Interviewer: The target is Alba, an archaeal DNA/RNA-binding protein. Its sequence is: MEHETEEHAHAPEARPTSIKPDDTIYVGKKDIMSYVLAVVTQFNRGLSAVKVKARGRAIGRAVDVSQIVKNRFIPSLRLTNFDAATEDLQSEDGSMSKVSSLTITMEK

Our first baseline is an 83-residue minibinder: MSRLERELERLLKKFLNLVSDVFSEEERELDVRNIMNSPPQRALNYIRMLKEFAKGFKRDNKKEILKALSQAEKTLEKMVAAQ

The predicted pose of the binder on its target:
């Protein structure tokens, strides 16, 4: 993939091409294998590292996704970082809550 | 673009539409381009791995996904044999 000349833009987010692969897969309620597919596809797109992130009850599912990718599909994969954090959630009704999040980094 | 390449592109778009809840439209366009630009043997290996993933799906369109991937596999096998 080639980057365009728009890298001189001032914005916090550069847009050198119209499309860039995202290195983070957000794990929610879908079928686990859909997230596994997303992770493997990101590595096929040329990324050397991919992250899975989940909040609250979905955290266990993110661990499952990372384990299935490593144990069943990419045995040489390294799980190099496990970042837990507290995040603020705001609902559309304006209420705020705090939830735990986990980000798992996987490296080829 | 050859007949096999056109058929492969159609099948890849069909597969990616069946999993459109996984990828954005922009990501799907990138995936098609990357696979089409890959050497046929590399693309074949990737499609075979995707078939193994798809066997584990728990979704209503699993059969359609597997069919599209099997058809792409057969098309790629012909492309590899023609090298």
């Amino acid at each position: 993939m080639e980057h365009e000349t728009e890298e001189h833009a001032h914005a916090p987010e550069a847009r050198p091409t119209s499309i860039k692969p995202d290195d983070t897969i957000y794990v929610g309620k879908k079928d686990i294998m859909s997230y596994v597919l997303a992770v493997v596809t990101q590595f096929n797109r040329g990324l050397s590292a991919v992250k899975v992130k989940a909040r609250g009850r979905a955290i266990g599912r993110a661990v499952d996704v990372s384990q299935i990718v490593k144990n069943r599909f990419i045995p040489s994969l390294r799980l190099t970082n496990f970042d837990a954090a507290t995040e603020d959630l705001q609902s559309e009704d304006g209420s705020m809550s705090k939830v735990s999040s986990l980000t798992i980094t996987m490296e080829k | 673009m050859s007949r096999l390449e056109r058929e492969l592109e159609r099948l890849l778009k069909k597969f990616l539409n069946l999993v459109s809840d996984v990828f954005s439209e922009e990501e799907r366009e990138l995936d098609v381009r990357n696979i089409m630009n890959s050497p046929p043997q590399r693309a074949l290996n990737y499609i075979r791995m995707l078939k193994e993933f798809a066997k584990g799906f728990k979704r209503d369109n699993k059969k359609e996904i597997l069919k599209a991937l099997s058809q792409a596999e057969k098309t790629l096998e012909k492309m590899v044999a023609a090298q």

Where does it sit on Alba?

Designer: On a helical face, with Alba's hydrophobic M33, V36, L37, V40 and F73 flanked by its polar D31, S34, T41, N44 and R45. All structures and binding outcomes here are computed predictions, not measurements.

Interviewer: Take the binder edits F23I, L50M and F57L. Loop residue F23 rests on Alba's L37, A38, T41 and R45, loop residue F57 covers its M33 and L37, and L50 in helix 3 grazes its L37. Do they strengthen or weaken the complex?

Designer: They weaken it in the prediction, leaving no reliable pose. Smaller side chains may cover the helix less well than the rings do.

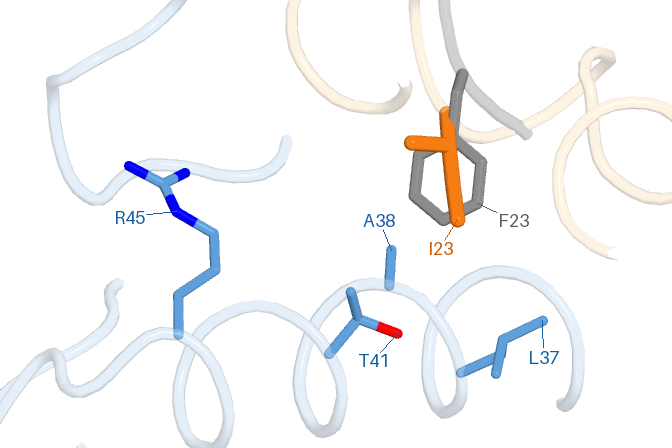
F23I beside Alba's L37, A38, T41 and R45, with the old side chain gray, the new one orange and target residues blue. These views use one predicted model apiece and draw its polar contacts as dashes; the description keeps to bonds found in a majority of the models.

Interviewer: Next are D21A and L30F. The backbone of D21 in helix 1 hydrogen-bonds to Alba's K30, and L30 in helix 2 touches its P21. Stronger or weaker?

Designer: Predicted binding is weaker, and the placement is uncertain. Alanine can still make a backbone bond, so the bulkier ring may be responsible, though neither edit is isolated.

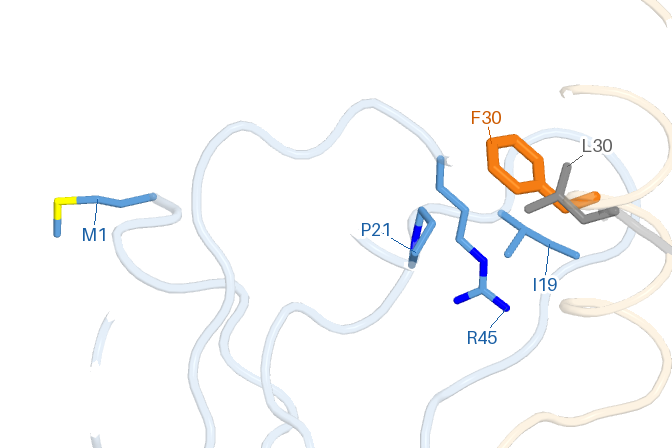
L30F near Alba's I19, P21 and R45.

Interviewer: What follows from F23K, E29M and K58Y? F23 lies against Alba's helix, E29 has no steady partner, and the backbone of loop residue K58 bonds to Alba's D31.

Designer: Binding is expected to weaken, with no dependable pose. A charged lysine probably suits Alba's L37 and A38 poorly.

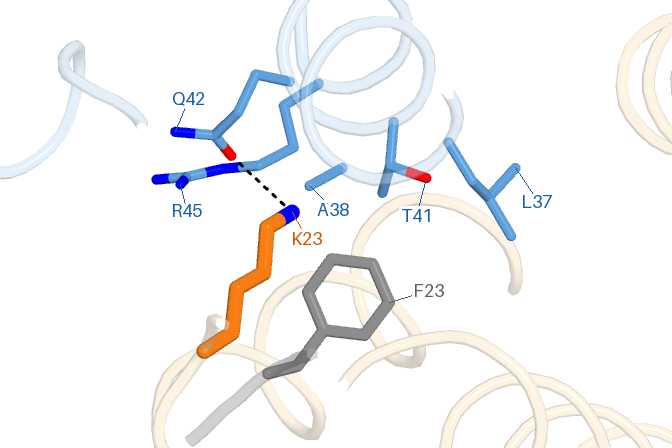
F23K beside Alba's L37, A38, T41 and R45.

Interviewer: Consider E27Q, R33E and R59A. E27 in helix 2 forms a salt bridge with Alba's R45, R33 has no lasting contact, and loop residue R59 hydrogen-bonds to Alba's S34. True or false: this design binds less tightly?

Designer: True, as modelled. Its contacts are unresolved, but glutamine lacks the bridging charge and alanine the side-chain donor, and either loss could matter.

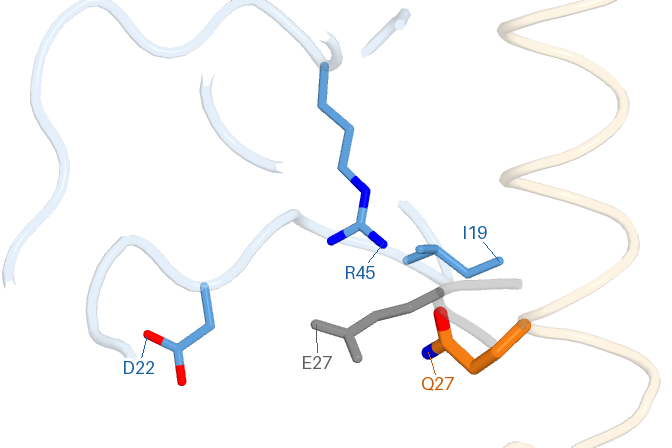
E27Q laid onto the baseline pose, near Alba's I19, D22 and R45.

Interviewer: How does E29K, N34T and Y46D stack up? E29 has no regular partner and N34 brushes Alba's R45, while Y46 in helix 3 hydrogen-bonds to its T41 and leans on its N44.

Designer: Behind the baseline in predicted binding, without a settled pose. Aspartate is probably too short and polar to replace the ring.

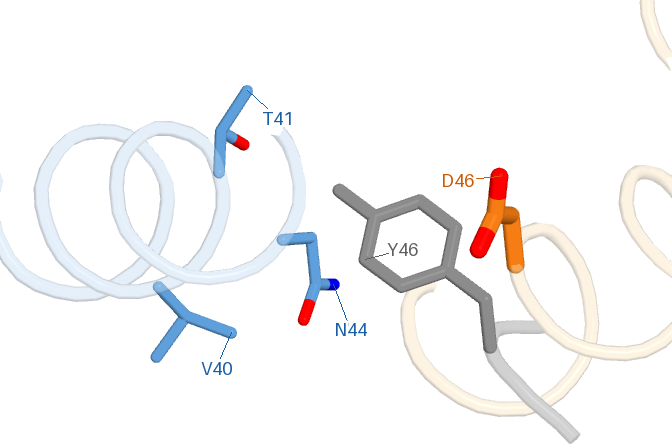
Y46D beside Alba's V40, T41 and N44.

Interviewer: E27D shortens the acid paired with Alba's R45, and L50K changes the leucine grazing its L37. Does binding match, exceed or fall short of the baseline?

Designer: It is predicted to fall short. No trustworthy pose emerges, but the shorter acid may reach poorly, and lysine would bring charge near a hydrophobic surface.

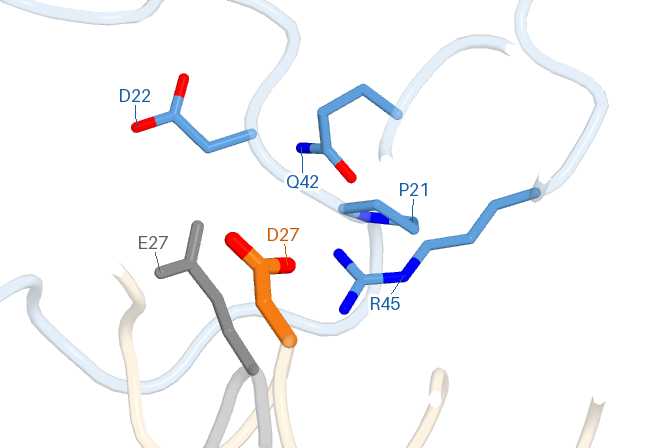
E27D near Alba's Q42 and R45.

Interviewer: Now V19F, V22N and Y46H. In helix 1, V19 touches Alba's L37 and V22 its S34 and A38, while Y46 meets its T41 and N44. Is the complex strengthened or weakened?

Designer: Weakened, the prediction says, with no clear placement. Crowding at binder position 19 or added polarity at 22 might contribute, as might the smaller ring at 46.

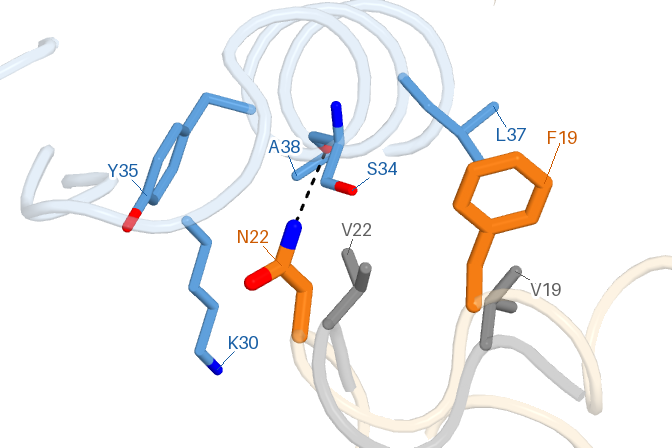
V22N and V19F beside Alba's S34, L37 and A38.

Interviewer: With S38Q and L50A, a loop serine without a steady partner grows, and the leucine grazing Alba's L37 shrinks. Stronger or weaker?

Designer: Far stronger in the prediction, so both edits enter the baseline. Binder Q38 hydrogen-bonds to the side chain and backbone of Alba's N44, while A50 still only grazes Alba's L37. Elsewhere, binder N34 bonds to the backbone of Alba's N44, Y46 settles against its T41 and E52 against its F73, though F23 leaves its R45. Glutamine's reach plausibly secures this polar edge, and alanine may let helix 3 seat better, but their shares cannot be separated.

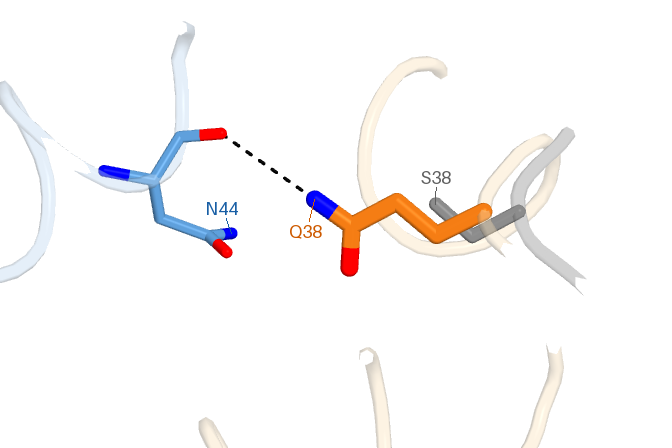
S38Q beside Alba's N44.

Interviewer: What do V22K, E27P and F57L do to binding? In this baseline, V22 touches Alba's A38, E27 pairs with its R45, and F57 covers its M33.

Designer: Computed binding becomes much weaker, and the pose is unreliable. Proline removes the acid and may distort helix 2, while the other edits could erode hydrophobic packing.

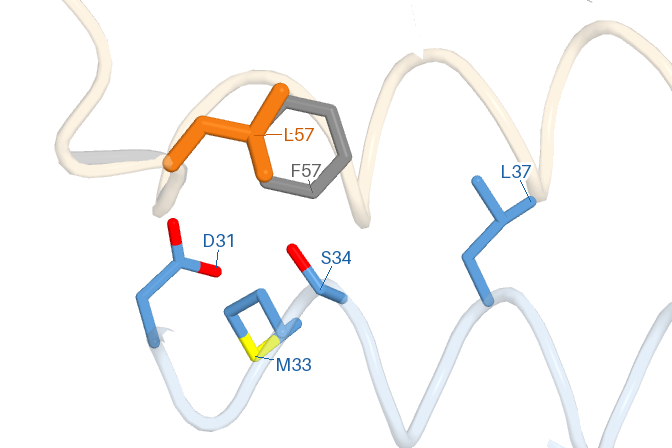
F57L laid onto the baseline pose, near Alba's M33 and L37.

Interviewer: Take F15W, R42Q and G56W. F15 in helix 1 contacts Alba's L37. In helix 3, R42 bonds to the backbone of Alba's N44, and G56 skims its M33. True or false: binding is less tight?

Designer: True, by a wide predicted margin. W15 keeps Alba's L37 and W56 reaches its M33 and R72, but Q42 hardly meets its N44, and binder E52 leaves its F73. The lost hydrogen bond or the bulk of the tryptophans may outweigh the added contact.

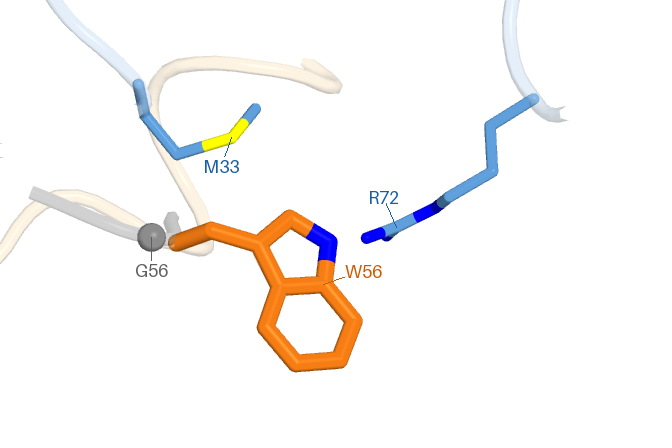
G56W beside Alba's M33 and R72.

Interviewer: Where do E27D, E52Q and F57I leave the design? The old residues meet Alba's R45, F73 and M33, respectively.

Designer: Far behind the baseline in modelled binding, with no credible pose. A shortened acid and a lost ring both recur from earlier weaker designs, which suggests that reach and shape matter.

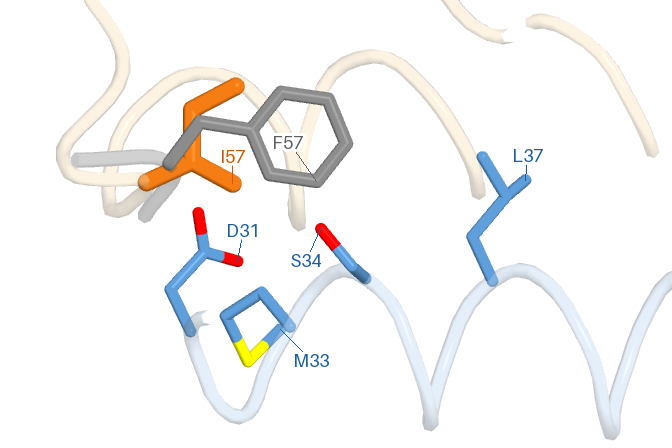
F57I laid onto the baseline pose, near Alba's M33 and L37.

Interviewer: Next, S24T, E27F and F53Q. Loop residue S24 has no stable contact, E27 bridges to Alba's R45, and F53 in helix 3 spans its M33, V36, L37, V40 and F73. Does binding hold, rise or fall short?

Designer: It falls far short in the prediction, and the contacts cannot be assigned. A polar amide probably suits that hydrophobic patch badly, and phenylalanine cannot form the salt bridge.

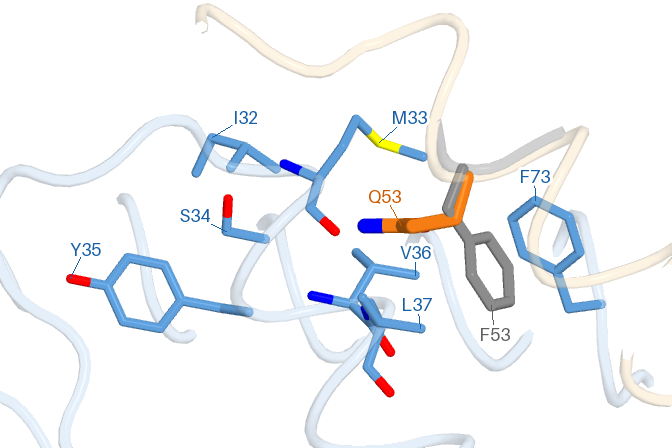
F53Q laid onto the baseline pose, near Alba's M33, V36, L37 and F73.

Interviewer: Do E26L and E27K strengthen or weaken the complex? E26 in helix 2 now lacks a steady partner, while E27 pairs with Alba's R45.

Designer: They are predicted to weaken it greatly. The placement is doubtful, but repulsion between lysine and arginine is a reasonable inference.

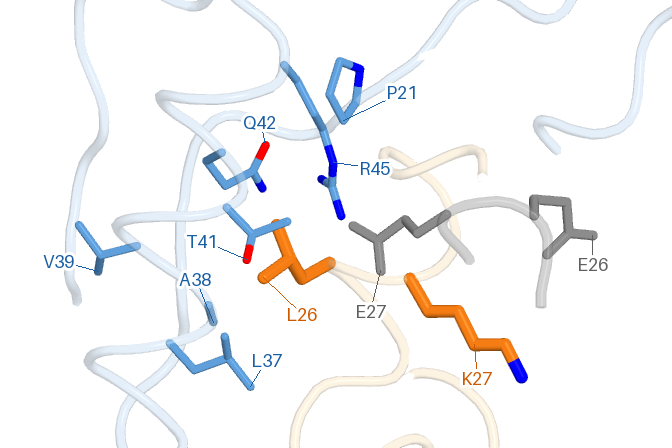
E26L and E27K laid onto the baseline pose, near Alba's T41, Q42 and R45.

Interviewer: Then E26K, R42Y and F57R. E26 has no fixed contact, R42 bonds to the backbone of Alba's N44, and F57 rests on its M33. Stronger or weaker?

Designer: Much weaker, as computed, with no firm pose. Tyrosine may not reproduce that hydrogen bond, and arginine would place charge against methionine.

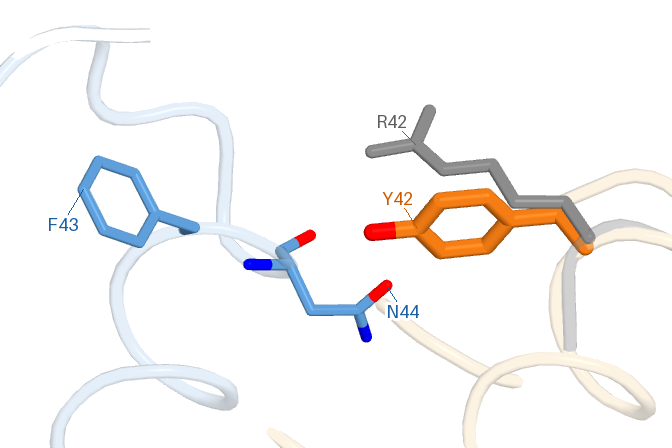
R42Y laid onto the baseline pose, beside Alba's F43 and N44.

Interviewer: What is the consequence of D31N and Y46F? The binder's D31 in helix 2 forms a salt bridge with Alba's R45. Y46 lies against Alba's T41 and N44, hydrogen-bonding to the threonine.

Designer: Predicted binding drops sharply. N31 touches Alba's T41 and R45 without a salt bridge, and F46 covers its V40, T41 and N44 without a hydrogen bond. Binder D21 gains packing against Alba's K30, but E27 loses its bridge too, F23 leaves Alba's L37, and E52 leaves its F73. Losing the charge pairing seems the likeliest cause.

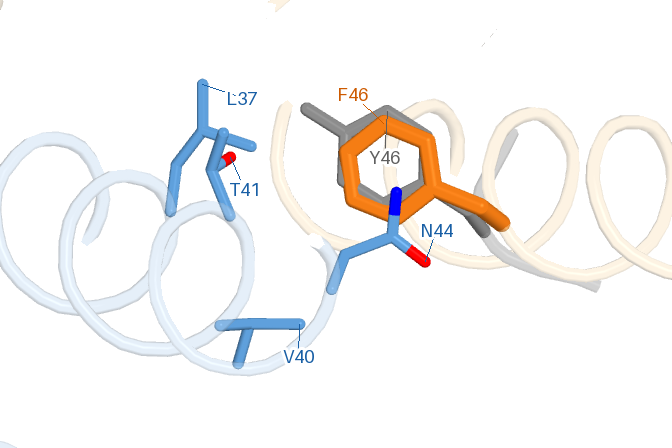
Y46F beside Alba's V40, T41 and N44.

Interviewer: Consider S24D and R59E. S24 has no consistent partner, while R59 now bridges to Alba's D31 and hydrogen-bonds to its S34. True or false: this binds less tightly?

Designer: True, far less tightly in the prediction. The pose is uncertain, but glutamate would probably repel Alba's D31.

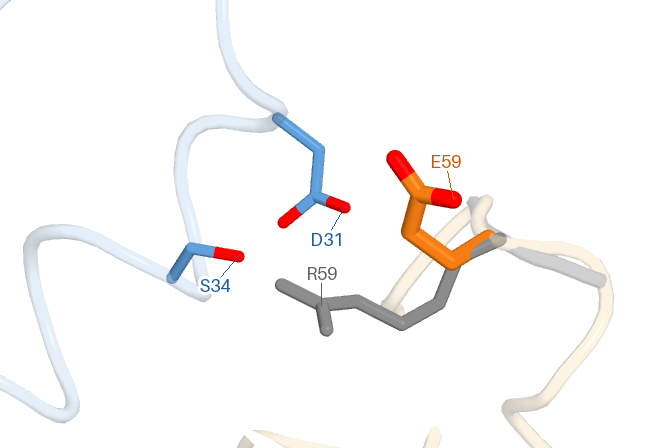
R59E laid onto the baseline pose, near Alba's D31 and S34.

Interviewer: How does Y46F, F53V and G56L compare with the baseline? Along helix 3, Y46 meets Alba's T41 and N44, F53 spans its hydrophobic patch, and G56 skims its M33.

Designer: Far ahead in predicted binding, so all three are kept. F46 covers Alba's V40, T41 and N44, V53 retains its M33, V36, L37 and F73, and L56 rests against its M33. Binder F57 regains Alba's L37, while E52 leaves its F73.

Valine stays hydrophobic, unlike glutamine, and leucine adds packing with less bulk than tryptophan, so the helix may fit more evenly. Y46F also appears in a much weaker design, so the credit belongs to the combination.

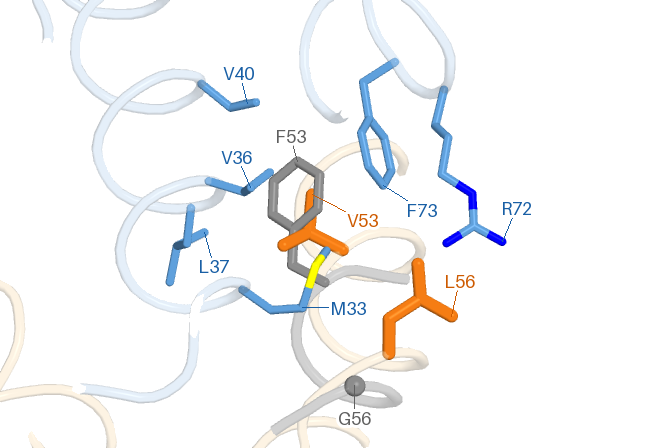
F53V and G56L beside Alba's M33, V36, L37 and F73.

Interviewer: Which design ranks best overall?

Designer: That one, predicted to bind far better than the start. It carries S38Q, Y46F, L50A, F53V and G56L: MSRLERELERLLKKFLNLVSDVFSEEERELDVRNIMNQPPQRALNFIRMAKEVAKLFKRDNKKEILKALSQAEKTLEKMVAAQ

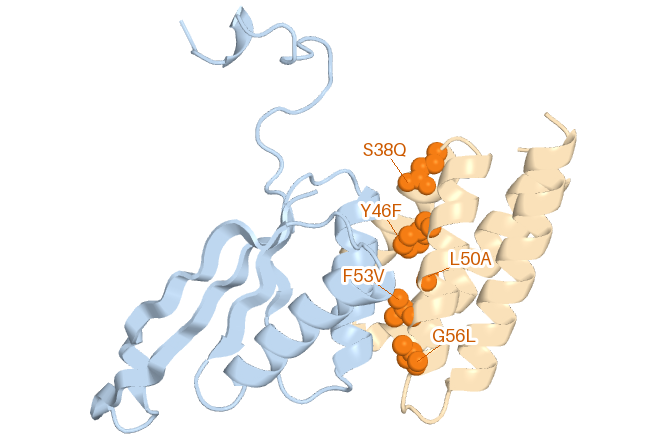
The final complex, with Alba pale blue, the binder pale orange and side chains that differ from the start as orange spheres.

Interviewer: So what does Alba want from a binder?

Designer: The predictions favor a hydrophobic center with polar edges. Binder F15, V19, V22 and F23 cover the area around Alba's L37 and A38, while binder F46, M49, V53, L56 and F57 cover its M33, V40 and F73 patch, with a small alanine at binder position 50.

At the edges, they favor acids at binder positions 27 and 31 for Alba's R45, amides at 34 and 38 for its N44, and arginine at 59 near its D31 and S34. The backbones of binder D21 and K58 bond to Alba's K30 and D31.

They disfavor polar or charged side chains in the center, losing the rings at binder positions 23 and 57, shortening the acid at 27, and removing or reversing the edge charges. Because every design combines edits, each of these preferences remains an inference.